Minibinder design against acyl-homoserine-lactone synthase

Target, acyl-homoserine-lactone synthase: MIDCFTYETAHLFGDALASQFRLRHKVFVEKQQWGVPNWRGMEYDQYDTPAAVYCVWRDDDAVVRGVARLAPTTIPYMIKDLWPELVTNGELPACPDIWESTRLGIDHDLPKPLRRRILSELILAYMEASLRHQVKGLIGIGYEWCWEHSFNRQGWPVRRLGPNKEIDGLSSYVGLLPVSHAHLHSLRAATGIHSPVLRTAEDILYQGVAAE

Starting binder: KKMTKEQKKYRLYYLMARLQYAVENGGAGSPEAKKLKREIMKLFQELMMDADDDDEVDDLFDLFWDFLRFFFRF

Every structure and binding change here is computed by a model that scores predicted interfaces; none is measured.

Round 1. F72L leaves predicted binding essentially unchanged from the starting binder, which remains the baseline. In the binder's terminal loop, Phe72 grazes target Phe28 and Tyr143, while Leu72 grazes target Gln32. The pose shifts and binder Phe74 leaves target Trp83, Ile141 and Gly142, suggesting that this tail packing is dispensable.

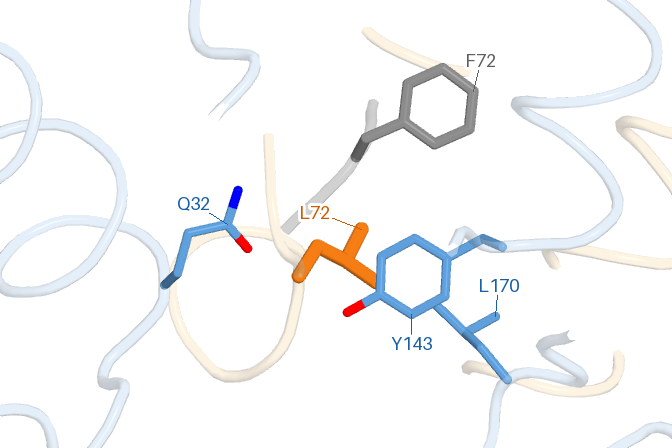
F72L near target Gln32, Tyr143 and Leu170 (blue), with the old side chain gray, the new one orange and the old binder laid onto the new pose. These views use one predicted model apiece and draw its polar contacts as dashes; the description keeps to bonds found in a majority of the models.

Round 2. M41R/Q45F/V57N reduces predicted binding and is dropped. On baseline helix 2, Met41 rests on target Gly169 and Leu170, while Gln45 contacts target Trp145, Leu170 and Ser171, hydrogen-bonding to the serine's backbone. Val57, on helix 3, meets target His149. The variant cannot be placed reliably, and the swaps' effects cannot be separated.

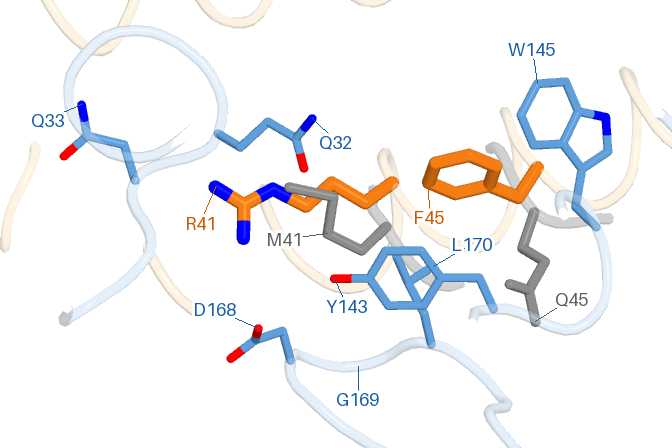
Q45F and M41R, with target residues including Trp145, Gly169 and Leu170.

Round 3. M41L/Q45L is inferior by the score, so the baseline stands. Leucine keeps binder position 41 hydrophobic, but at 45 its side chain cannot hydrogen-bond to target Ser171. That loss may matter, though there is no dependable pose to check it against.

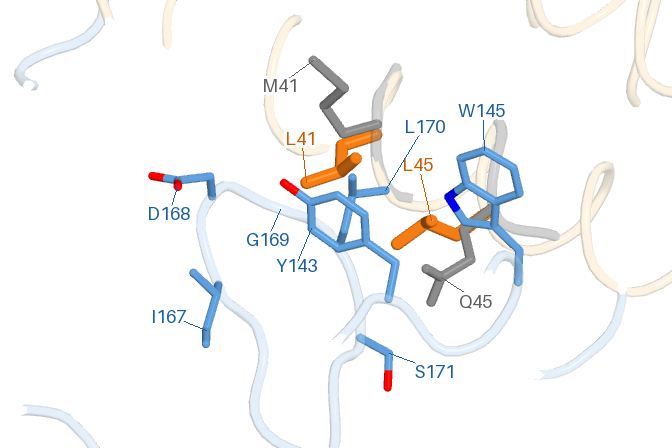
Q45L and M41L, laid onto the earlier design's pose, near target Trp145, Leu170 and Ser171.

Round 4. With M49N/F72M, predicted binding is reduced, and neither swap is kept. Binder Met49, on helix 2, lies against target Glu144, Trp145 and Glu148, whereas binder Phe72 hardly reaches the target. Shorter, polar asparagine may cover the tryptophan poorly, but the variant's placement is uncertain and neither swap is isolated.

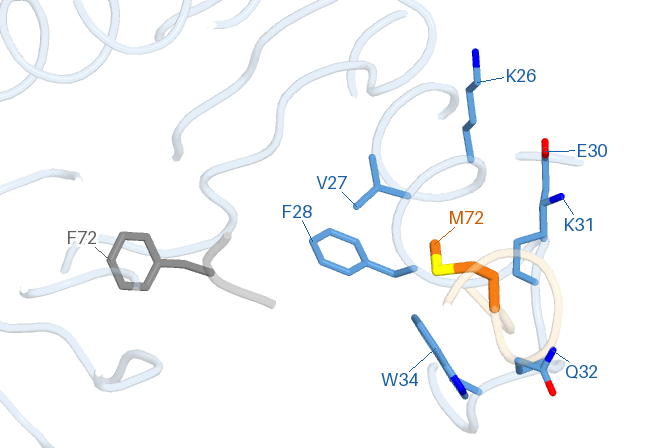
F72M, laid onto the earlier design's pose, near target Phe28, Lys31 and Gln32.

Round 5. M41Y/F67Y improves predicted binding and becomes the baseline. Binder Tyr41 keeps methionine's contacts with target Gly169 and Leu170 and adds Asp168, although binder Asp62 loses its salt bridge to target Lys112. Position 67 on helix 3 makes no consistent contact either way. A flat ring lying over the glycine-containing loop plausibly explains the gain, but the paired swaps leave the credit unsettled.

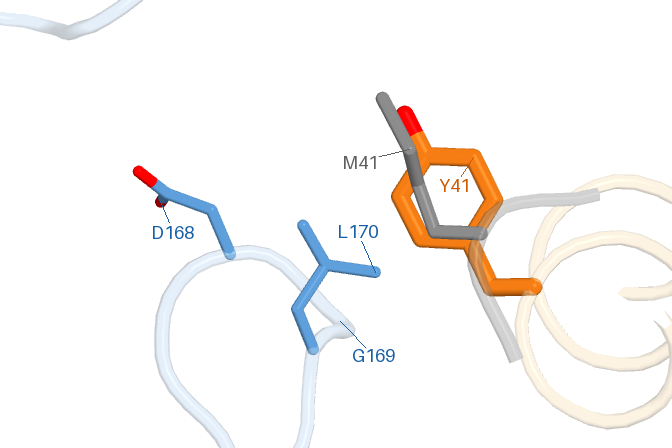
M41Y beside target Asp168, Gly169 and Leu170.

Round 6. F74R is superior by the score and is carried forward. In this baseline the binder's terminal Phe74 already lacks a lasting target contact, and Arg74 finds none either. Elsewhere, binder Trp65 gains packing against target Leu170. The benefit may be indirect; contacts at the swapped position do not explain it.

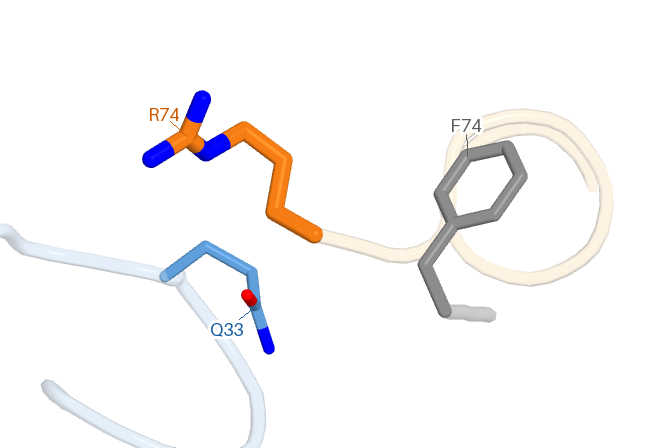
F74R near target Gln33, with the old binder laid onto the new pose.

Round 7. Y41K/R74F reduces predicted binding and is discarded. Binder Lys41 still meets target Gly169 and Leu170 and adds a hydrogen bond to the Asp168 backbone, while binder Phe74 has no stable partner. The pose moves, separating binder Trp65 from target Leu170 and binder Asp66 from target Lys31. Because R74F undoes the previous gain, lysine need not be responsible.

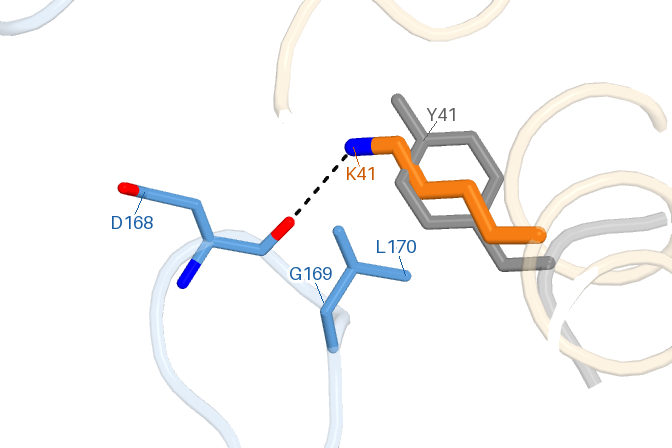
Y41K beside target Asp168, Gly169 and Leu170.

Round 8. Q45F/D55Q/D66N is far inferior by the score, and the baseline holds. Binder Gln45 loses the amide that bonds to target Ser171, while helix 3 loses the charges pairing Asp55 with target Arg116 and Asp66 with target Lys31. Removing these polar links together may explain the large drop, although no trustworthy pose emerges.

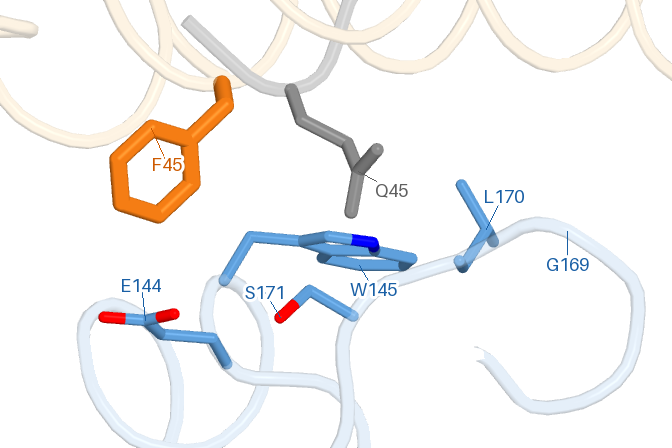
Q45F with target residues including Trp145, Leu170 and Ser171.

Round 9. D62N alone reduces predicted binding and is not kept. On binder helix 3, Asp62 forms a salt bridge with target Arg115; Asn62 instead hydrogen-bonds to target Lys31. Binder Asp58 also loses target Lys112 and Arg116, and binder Phe61 loses target His108. Since asparagine is similar in size, the negative charge probably helps seat this helix against the basic surface.

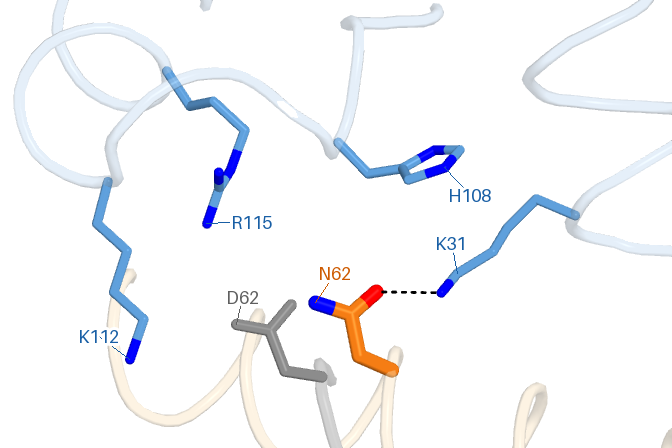
D62N among target Lys31, His108, Lys112 and Arg115.

Round 10. With F61E, predicted binding is improved, giving a new baseline. Phe61 on binder helix 3 lies against target His108 and Trp145, whereas Glu61 only brushes the tryptophan. Binder Gln45 regains packing against that same tryptophan. Removing the bulky ring may let helix 2 settle, and an acid may suit the target's nearby positive charges.

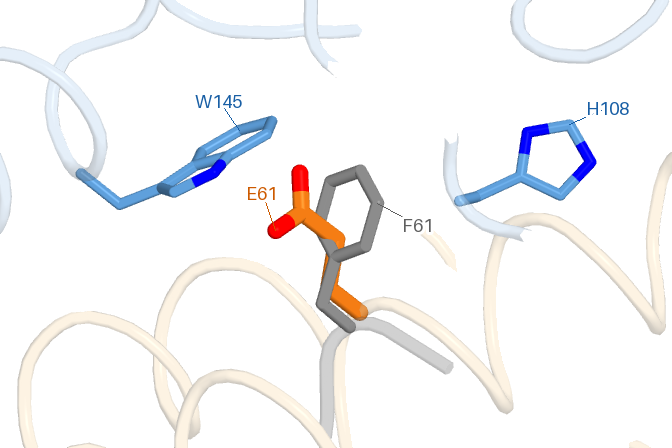
F61E beside target His108 and Trp145.

Round 11. I40V/Q45N proves inferior by the score and is set aside. Position 40 on binder helix 2 has no regular target partner before or after. Binder Gln45 contacts target Trp145 and Leu170 and hydrogen-bonds to the Gly169 and Ser171 backbones, but Asn45 merely skims target Glu144, Trp145 and Ser171. One methylene shorter, its amide probably falls out of reach, though I40V could also contribute.

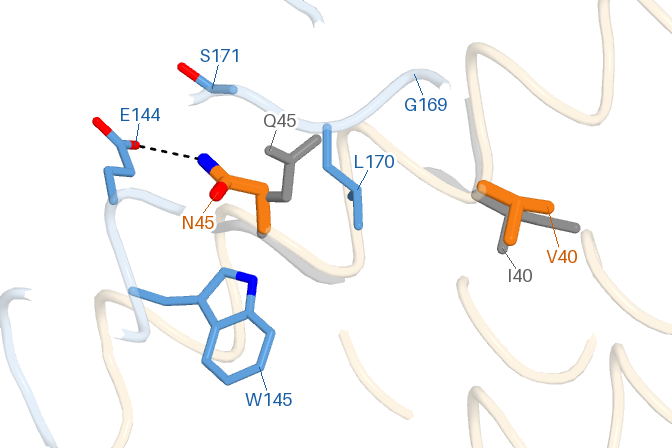
Q45N and I40V, with target residues including Trp145, Gly169 and Ser171.

Round 12. A51L/D58L/R73P improves predicted binding, and all three swaps enter the baseline. On helix 3, Leu58 gives up aspartate's salt bridge to target Arg116 and lies against target Lys112 and Arg115, presumably along their aliphatic stems. In the binder's loops, Leu51 retains the backbone hydrogen bond to target Arg153, and Pro73 grazes target Gln33 where Arg73 has no firm contact. Binder Met49 gains a backbone hydrogen bond to target Arg153, and binder Asp55 and Asp59 gain packing against target Lys112. No single swap can be credited.

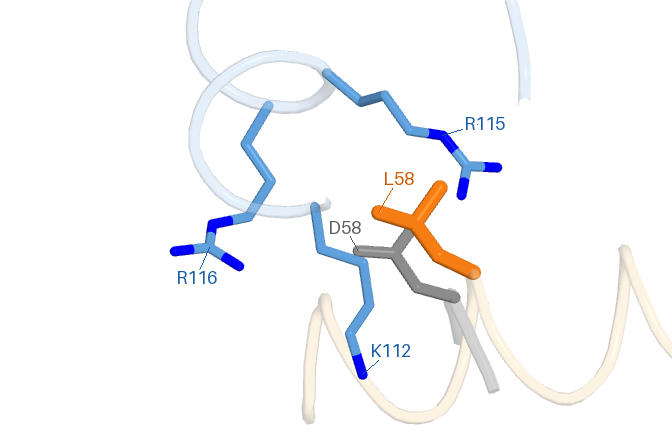
D58L beside target Lys112, Arg115 and Arg116.

Round 13. D55N/W65F is about level with the baseline by the score and is not adopted. On helix 3, Asn55 still contacts target Lys112 but replaces the salt bridge to target Arg116 with a hydrogen bond. Binder Phe65 keeps tryptophan's contacts with target Lys31, Gln32, Trp145 and Leu170, losing Tyr143. Binder Asp66 also loses its bridge to target Lys31. A smaller aromatic ring appears adequate.

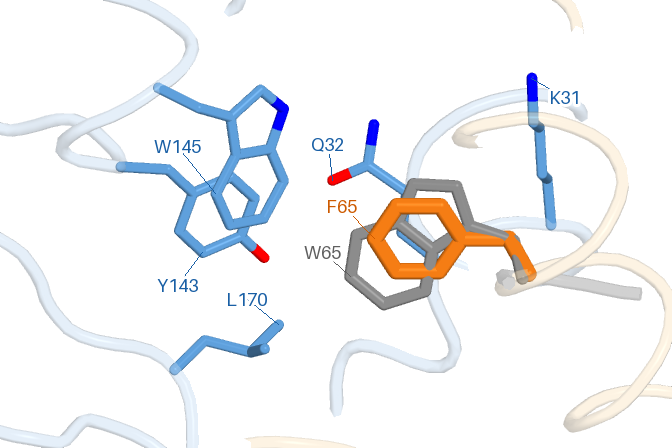
W65F among target Lys31, Gln32, Tyr143, Trp145 and Leu170.

Round 14. With D55N by itself, predicted binding is essentially unchanged, and the baseline keeps Asp55. Binder Asn55 again touches target Lys112 and hydrogen-bonds to target Arg116, and binder Asp66 again parts from target Lys31. Neither salt bridge seems essential, and comparison with round 13 suggests W65F is roughly neutral too.

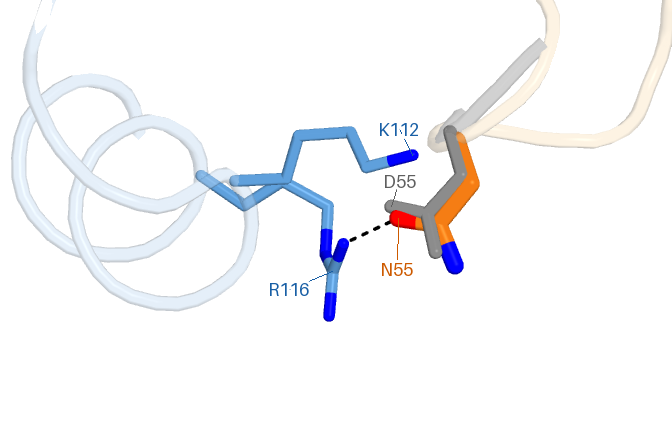
D55N beside target Lys112 and Arg116.

Round 15. M49V/D55F/P73S reduces predicted binding and is rejected. Binder Val49 retains target Glu144, Trp145 and Arg153 but lacks methionine's reach to Glu148. Binder Phe55 lies against target Lys112, Pro113 and Arg116, with binder Asp54 taking over the salt bridge. Binder Ser73 grazes target Gln33 as proline does, but neighbouring Arg74 loses its packing and backbone hydrogen bond there. Any of these changes could contribute.

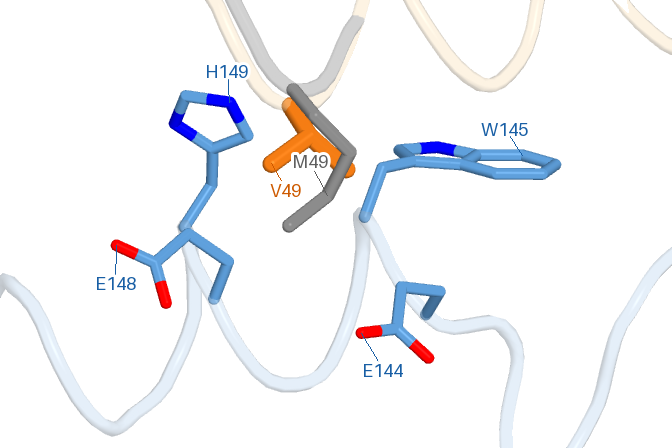
M49V near target Glu144, Trp145, Glu148 and His149.

Round 16. W65E is inferior by the score, so the binder keeps Trp65. Glutamate maintains contact with target Lys31 and Gln32 but loses Tyr143, Trp145 and Leu170. A small charged side chain seems a poor substitute for a ring over this hydrophobic patch.

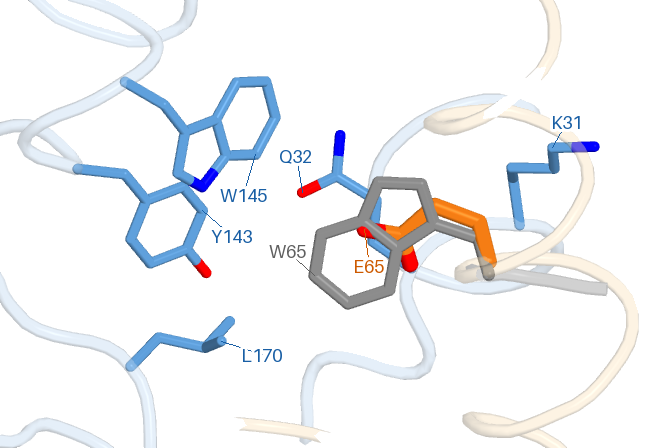
W65E among target Lys31, Gln32, Tyr143, Trp145 and Leu170.

The best design is the round 12 baseline, carrying M41Y/A51L/D58L/F61E/F67Y/R73P/F74R. Its predicted binding is greatly improved over the start, and its interface is modelled with confidence.

Final binder: KKMTKEQKKYRLYYLMARLQYAVENGGAGSPEAKKLKREIYKLFQELMMDLDDDDEVLDLEDLFWDYLRFFFPR

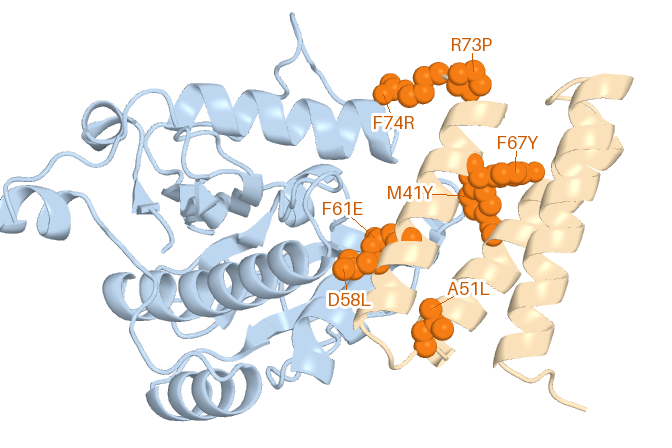
The final complex, with the target pale blue, the binder pale orange and side chains that differ from the start as orange spheres.

The predictions favor a binder that covers target Trp145 and Leu170 while complementing the basic patch of Lys112, Arg115 and Arg116. On binder helix 2, that means Gln45 reaching the target backbone, with hydrophobic Phe44, Met48 and Met49 around target Trp145. On helix 3, it means an aromatic ring at 65, an acid at 62, and glutamate over phenylalanine at 61, while 55 accepts aspartate or asparagine. Arginine is preferred to phenylalanine at binder position 74. Binder Tyr41 and Leu58 fit well, though their support comes from combined swaps. The predictions disfavor neutralizing binder Asp62 or putting an acid at 65, and every variant replacing Gln45 or shortening Met49 scores lower, always alongside other swaps.